The target was a rhodanese-like domain-containing protein from Pseudomonadota.

Target sequence: MSKSSAERVAAAKAEIESVDVETAKGLIGNNRYVFVDVRDSAELEAGKIPGSVHSHRGGLEFALDAASDFRNPELTGGRTLVMVCGSGGRAALATKLAIEFGHPAVCLEGGMKAWIGADGPLSGA

Starting nanobody, numbered sequentially rather than by an antibody scheme: QVQLQESGGGLVQAGGSLRLSCAVSGITDNIKVMYWYRQAPGKQRELVAIILIGGNTNYADSAKGRFTISRDNTKNTVYLQMDNLKPEDTAVYYCNALKNLVEYWGQGTQVTVSS

Co-folded model of the target and the binder:
Amino acid sequence: MSKSSAERVAAAKAEIESVDVETAKGLIGNNRYVFVDVRDSAELEAGKIPGSVHSHRGGLEFALDAASDFRNPELTGGRTLVMVCGSGGRAALATKLAIEFGHPAVCLEGGMKAWIGADGPLSGA
Amino acid sequence: QVQLQESGGGLVQAGGSLRLSCAVSGITDNIKVMYWYRQAPGKQRELVAIILIGGNTNYADSAKGRFTISRDNTKNTVYLQMDNLKPEDTAVYYCNALKNLVEYWGQGTQVTVSS
Repeated sequence: MSKSSAERVAAAKAEIESVDVETAKGLIGNNRYVFVDVRDSAELEAGKIPGSVHSHRGGLEFALDAASDFRNPELTGGRTLVMVCGSGGRAALATKLAIEFGHPAVCLEGGMKAWIGADGPLSGA
Repeated sequence: QVQLQESGGGLVQAGGSLRLSCAVSGITDNIKVMYWYRQAPGKQRELVAIILIGGNTNYADSAKGRFTISRDNTKNTVYLQMDNLKPEDTAVYYCNALKNLVEYWGQGTQVTVSS
């Protein structure tokens, strides 16, 4: 039985923790957390969360795998991953994936759309 | 106010077993994701195991095959069964939860594995 993308996102959200934008703003500069932007590179041209690590969704399984030659040390160092995408769907799936690789992770509710709409700080714009 | 309380630590010989408990209080529903961490003297705190509210689990490589995380949602309690213990498992063990990004940590329970 195949699931739609919406069903997959909903299932992931039912089992993970999410964080709203106002709470997430307070995490900037907190070394226990790292924002992980899973959008495509072109999407970052309009700005990103200060200090975030870019790890495109298509390569994320390899970036999260501490045993992979393609691992990203910024994702595998034990910090809690705050997963970010445009509107939250990709980030919810990425959060579930990160937990399955053994990393603590939460999802930014509403993604960059919500972040920008709440006047969240940006870099690279 | 959410509080986490670990118990079950102690002194055990190598090859032995311990069962740690983490009781969660101050909440009316269950925490979706619960974590066990440990910190050995002079080392950074490291993740040991994760359990989701639906029962799905994951383990650090050092714990795989020897440790089992479980939860009893009726008691709002998370457990860490530790088997075949080794001296390198000696550490203070902490349970941890994030709820709306507020981090909650227990005070920790000491596990000491003698050779």

All structures and binding outcomes described here were computational predictions, and none was measured experimentally.

In trial 1, the model indicated that L to W at position 101, in the binder's CDR3, probably left recognition of the target intact. Leucine had rested against target V19, T23, L27 and V106. Tryptophan kept V19 and T23 but exchanged the other hydrophobic partners for S18 and D20. The extra bulk brought no evident advantage, and the starting design was retained.

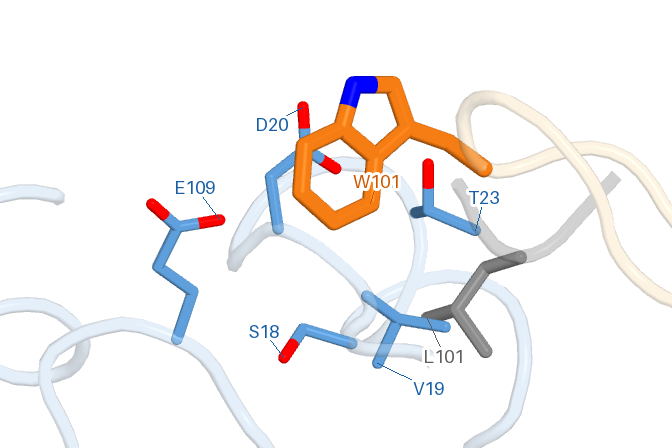
L to W at position 101 near target S18, V19, D20 and T23, with the old binder overlaid on the new pose (old side chain gray, new orange, target residues blue). Here and below, any dashes link polar atoms that lie close in one sampled model; the description keeps to bonds found in a majority of the models.

With E to Q at position 103 of CDR3 in place in trial 2, predicted binding was far stronger than for the starting design. Glutamate had formed a salt bridge with target R32 and a hydrogen bond with target Y33. Glutamine, whose neutral amide can donate hydrogen bonds, instead bonded to the backbone of target G78 and lay against P104. This change of partners suggested that the binder had settled differently on the target. The substitution was carried forward.

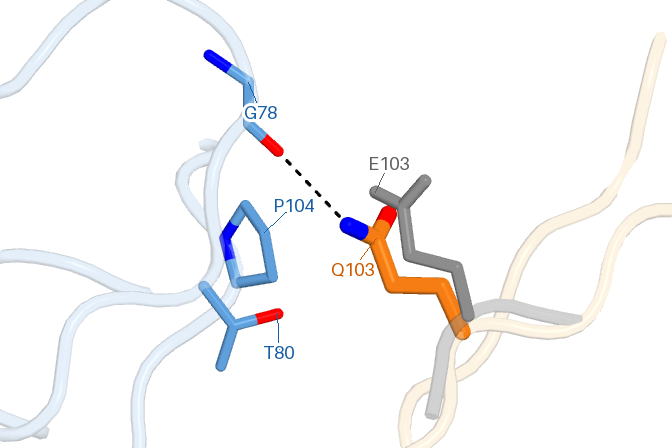
E to Q at position 103 near target G78, T80 and P104, with the old binder overlaid on the new pose.

In trial 3, I to Q at position 50, in CDR2, was predicted to make the binder stick less tightly. Glutamine preserved isoleucine's contact with target E100 and added a hydrogen bond to the backbone of target I99, but binder G54 lost its backbone bond to target E15. The new bond may not have repaid the cost of shielding a polar group from water. Isoleucine stayed.

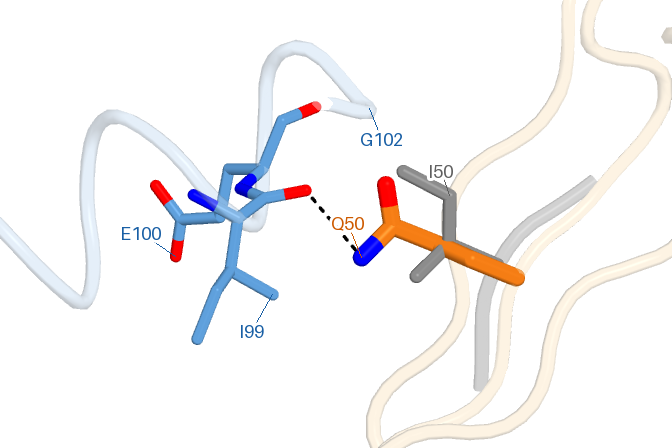
I to Q at position 50 beside target I99, E100 and G102.

Once I to K at position 50 was introduced in trial 4, the nanobody became a far weaker binder in the prediction. It could not be placed reliably, so what replaced the contact with target E100 was unknown. Together with the glutamine result, this suggested a preference for a nonpolar side chain, and lysine was rejected.

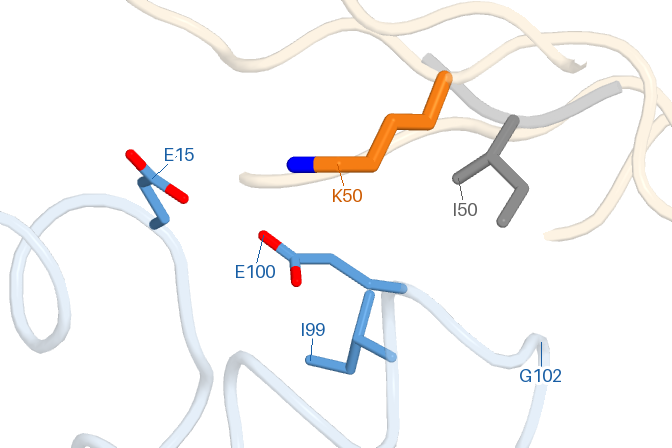
I to K at position 50 with target E15, I99, E100 and G102.

In trial 5, the binder was altered by L to A at position 98, in CDR3, and its predicted grip was greatly loosened. Leucine had nestled against target T80, P104 and A105, whereas the alanine variant had no dependable modelled arrangement. A methyl group was probably too small to cover this patch, and leucine was kept.

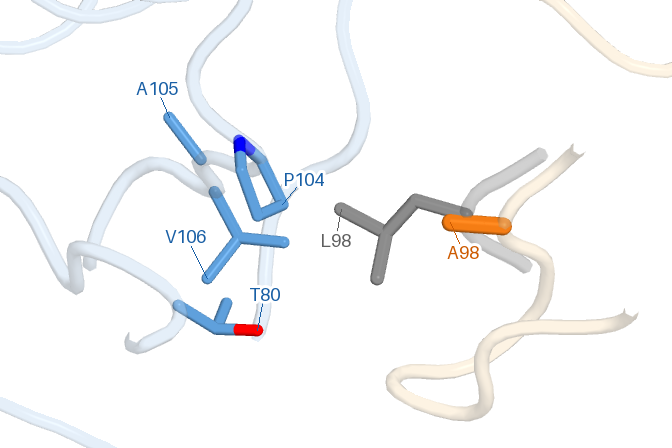
L to A at position 98 with target T80, P104, A105 and V106.

Per the model, G to T at position 54 of CDR2, in trial 6, probably enhanced recognition of the target. Glycine had reached target E15 through a backbone hydrogen bond. Threonine both hydrogen-bonded to E15 and pressed against it, although binder I53 lost touch with that residue. A short hydroxyl-bearing side chain plausibly suited the carboxylate, and the substitution was adopted.

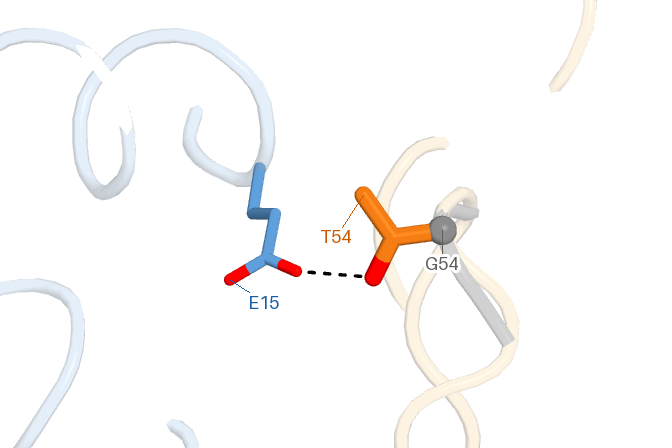
G to T at position 54 beside target E15.

With L to N at position 52 of CDR2 in place in trial 7, computed binding was weaker than for the best design so far. Leucine's packing against target E15 gave way to a hydrogen bond, and binder L47 gained contact with target G102. Nonpolar coverage of the glutamate was apparently worth more here than another polar partner, so leucine remained.

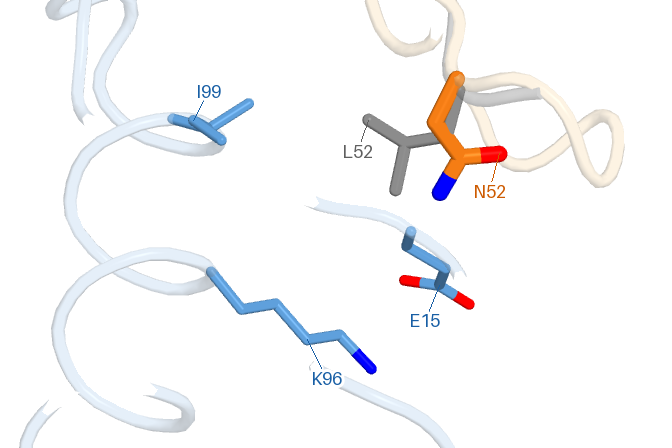
L to N at position 52 near target E15, K96 and I99.

In trial 8, K to G at position 99, in CDR3, left the modelled binder sticking about as before. Lysine's salt bridge with target E17 disappeared, and glycine only grazed that residue. Binder L101 gained a backbone hydrogen bond to E17 and binder L47 met target G102, while binder L98 left target A105. The salt bridge seemed dispensable or compensated, but the substitution was not adopted.

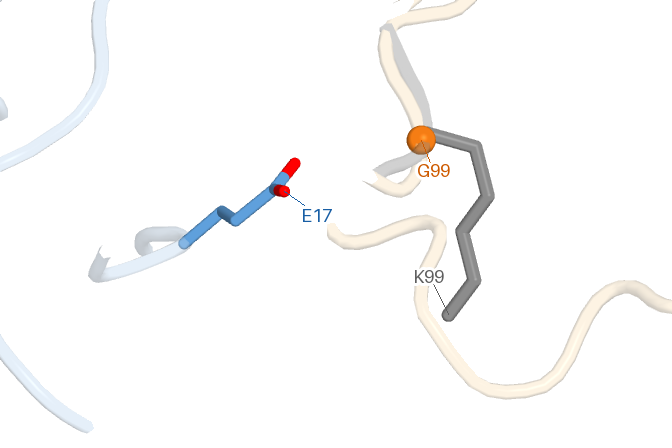
K to G at position 99 beside target E17.

Once L to R at position 98 was introduced in trial 9, the nanobody was predicted to be a far weaker binder. Arginine kept target P104 and hydrogen-bonded to the backbone of H103, but gave up T80 and A105. The salt bridge from binder K99 to target E17 and the bond from binder Q103 to target G78 also vanished, although binder K32 gained target K13 and A14. The long, charged side chain probably displaced CDR3, and it was discarded.

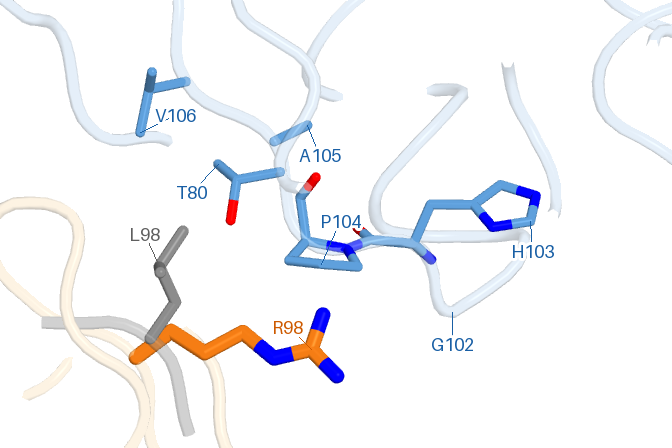
L to R at position 98 near target T80, H103, P104 and A105.

Trial 10 altered the binder by Y to Q at position 35, in CDR1, which loosened its computed grip. Tyrosine had lain against target G102, while glutamine merely brushed I99 and G102. Binder L98, N100 and Q103 also lost interactions with target T80, E17 and G78, respectively. The ring may have helped to seat CDR3, and glutamine was not kept.

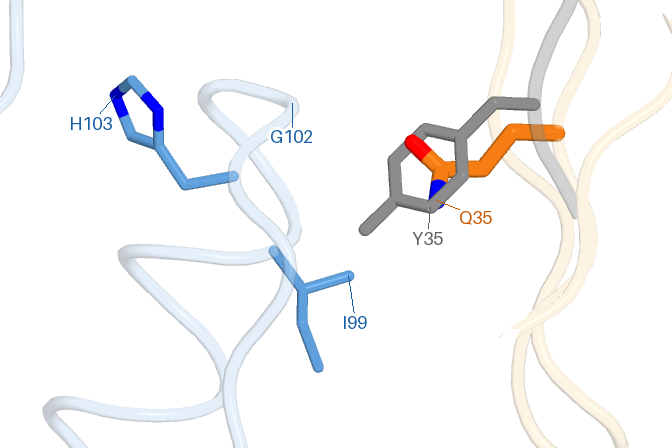
Y to Q at position 35 near target I99, G102 and H103.

In trial 11, the model indicated that Q to E at position 103 probably left recognition intact. The restored glutamate lost the hydrogen bond to target G78 and scarcely reached P104. The contacts did not explain why reversing trial 2 mattered so little, but the amide appeared inessential in this design, which now carried T54. Glutamine was retained.

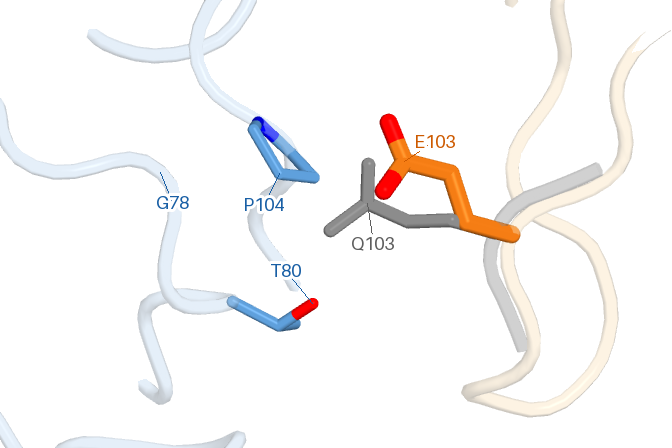
Q to E at position 103 near target G78, T80 and P104.

With N to P at position 100 of CDR3 in place in trial 12, predicted binding was far weaker than for the best design so far. Asparagine's backbone had hydrogen-bonded to target E17, which proline only leaned against. Binder L98, K99 and Q103 lost their links to target T80, E17 and G78, respectively, while binder K32 gained target K13 and A14. Proline lacks a backbone NH and restricts loop shape, and either could account for the result. It was rejected.

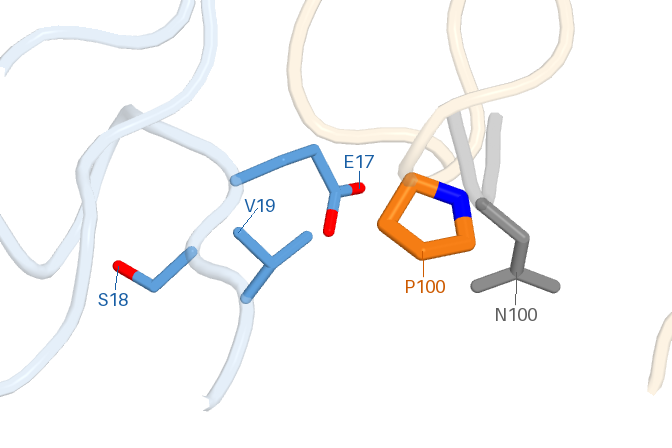
N to P at position 100 beside target E17, S18 and V19.

In trial 13, Y to F at position 35 was predicted to make the binder stick more tightly. Without the hydroxyl, the ring extended its contact from target G102 to I99, H103 and P104 as well. Binder L47 and I50 gained target G102 and I99, respectively, and binder N58 bonded to the backbone of target E100. Binder L98 lost target T80, K99 its salt bridge, and L101 its contact with target L27. Closer seating of a nonpolar ring probably outweighed these losses, and the substitution was carried forward.

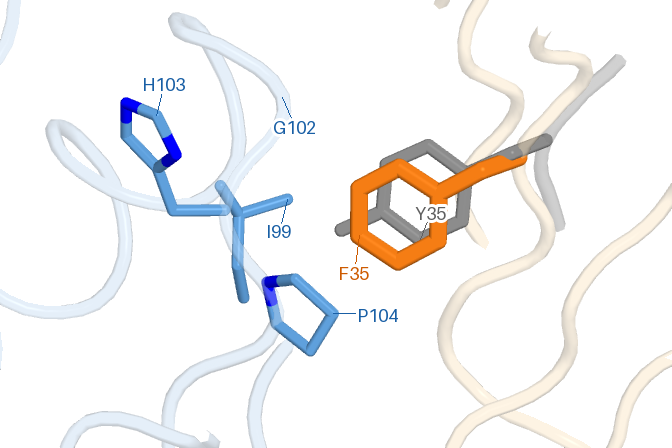
Y to F at position 35 near target I99, G102, H103 and P104.

Once L to D at position 101 was introduced in trial 14, the modelled nanobody became a far weaker binder. Leucine had touched target V19, Y33 and V106, with its backbone hydrogen-bonded to target E17 and Y33. No trustworthy placement emerged for the variant, but a short, charged side chain was presumably ill suited to this hydrophobic patch. Leucine stayed.

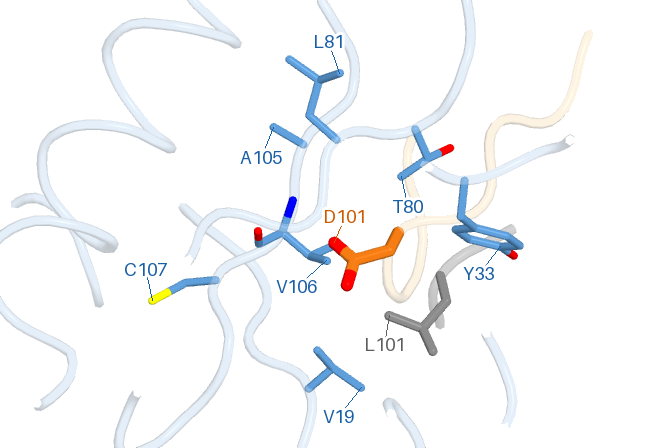
L to D at position 101 with target V19, Y33 and V106, the variant being overlaid on the earlier design's pose.

In trial 15, the binder was altered by K to A at position 32, in CDR1, and its predicted grip stayed much as it was. Lysine had lain along target E15 and I16 and bonded to the I16 backbone, whereas alanine made no consistent contact. Binder I53 took up both residues, adding a backbone hydrogen bond with E15, and binder N58 lost its bond to target E100. I53 may have compensated, but the substitution was not adopted.

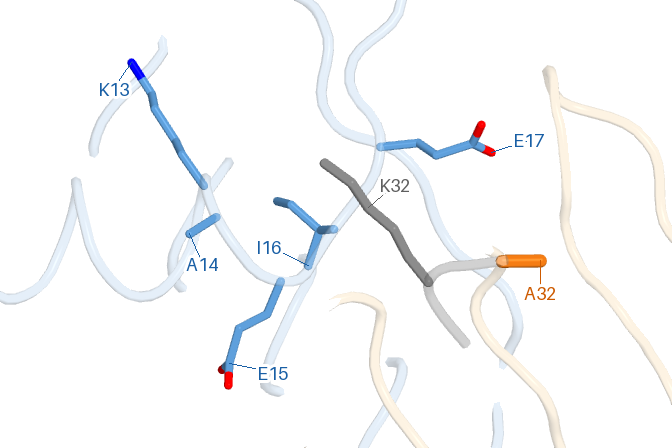
K to A at position 32 near target E15, I16 and E17.

Per the model, L to E at position 98, in trial 16, probably impaired recognition severely. Leucine had covered target P104 and A105, and the variant's position on the target was too uncertain to assign contacts. As with alanine and arginine, the loss of a well-fitting hydrophobic side chain was the likely cause. Glutamate was rejected.

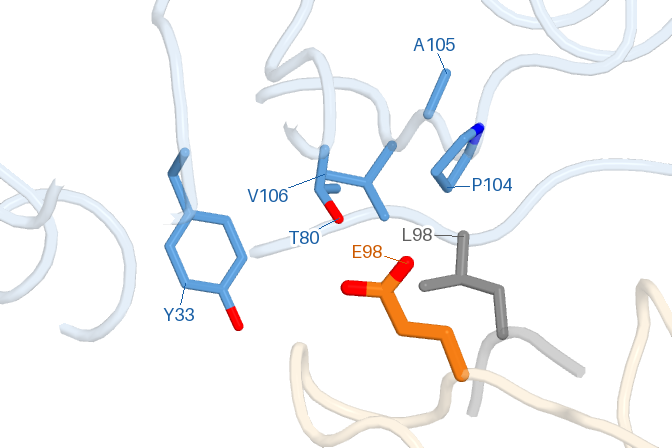
L to E at position 98 with target T80, P104, A105 and V106.

With F to I at position 35 in place in trial 17, predicted binding was weaker than for the best design so far. Isoleucine retained target G102 but lost I99, H103 and P104, although binder L98 regained target T80. Hydrophobicity alone seemed insufficient without the ring's broad, flat face, so phenylalanine was kept.

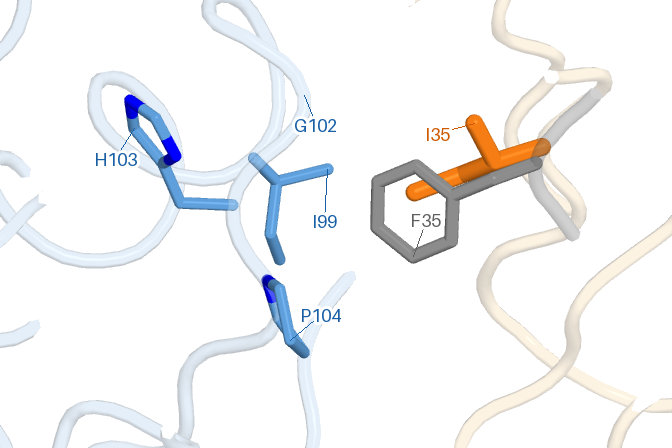
F to I at position 35 near target I99, G102, H103 and P104.

The best design overall combined E to Q at position 103, G to T at position 54 and Y to F at position 35. It was predicted to bind far better than the starting design, through a confidently modelled interface.

Final sequence: QVQLQESGGGLVQAGGSLRLSCAVSGITDNIKVMFWYRQAPGKQRELVAIILITGNTNYADSAKGRFTISRDNTKNTVYLQMDNLKPEDTAVYYCNALKNLVQYWGQGTQVTVSS

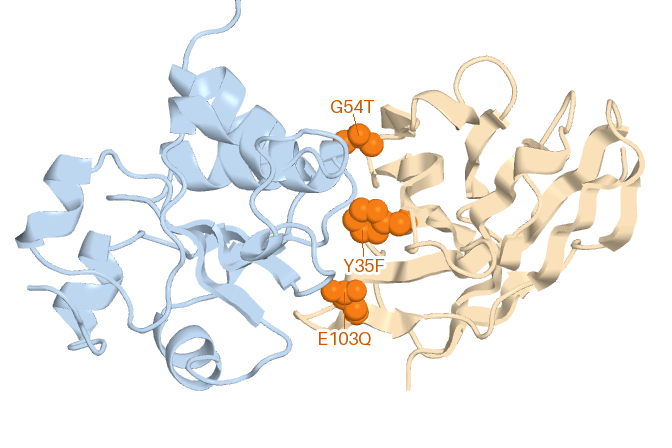
The final complex, with the target in pale blue, the binder in pale orange and the side chains that differ from the start as orange spheres.

Overall, the predictions favored nonpolar side chains against the target segment from I99 to A105: phenylalanine at binder position 35, isoleucine at 50 and leucine at 98. They also favored a large hydrophobic residue at binder position 101, facing target V19, and a CDR3 backbone able to hydrogen-bond to target E17. Around target E15, they preferred leucine at binder position 52 and threonine at 54. Glutamine at binder position 103 helped greatly at first but mattered little later, and the binder's lysines at 32 and 99 were individually dispensable. The predictions argued against charge at binder positions 50, 98 and 101, polar amides at 35, 50 and 52, a small side chain at 98, loss of the ring at 35, and proline at 100.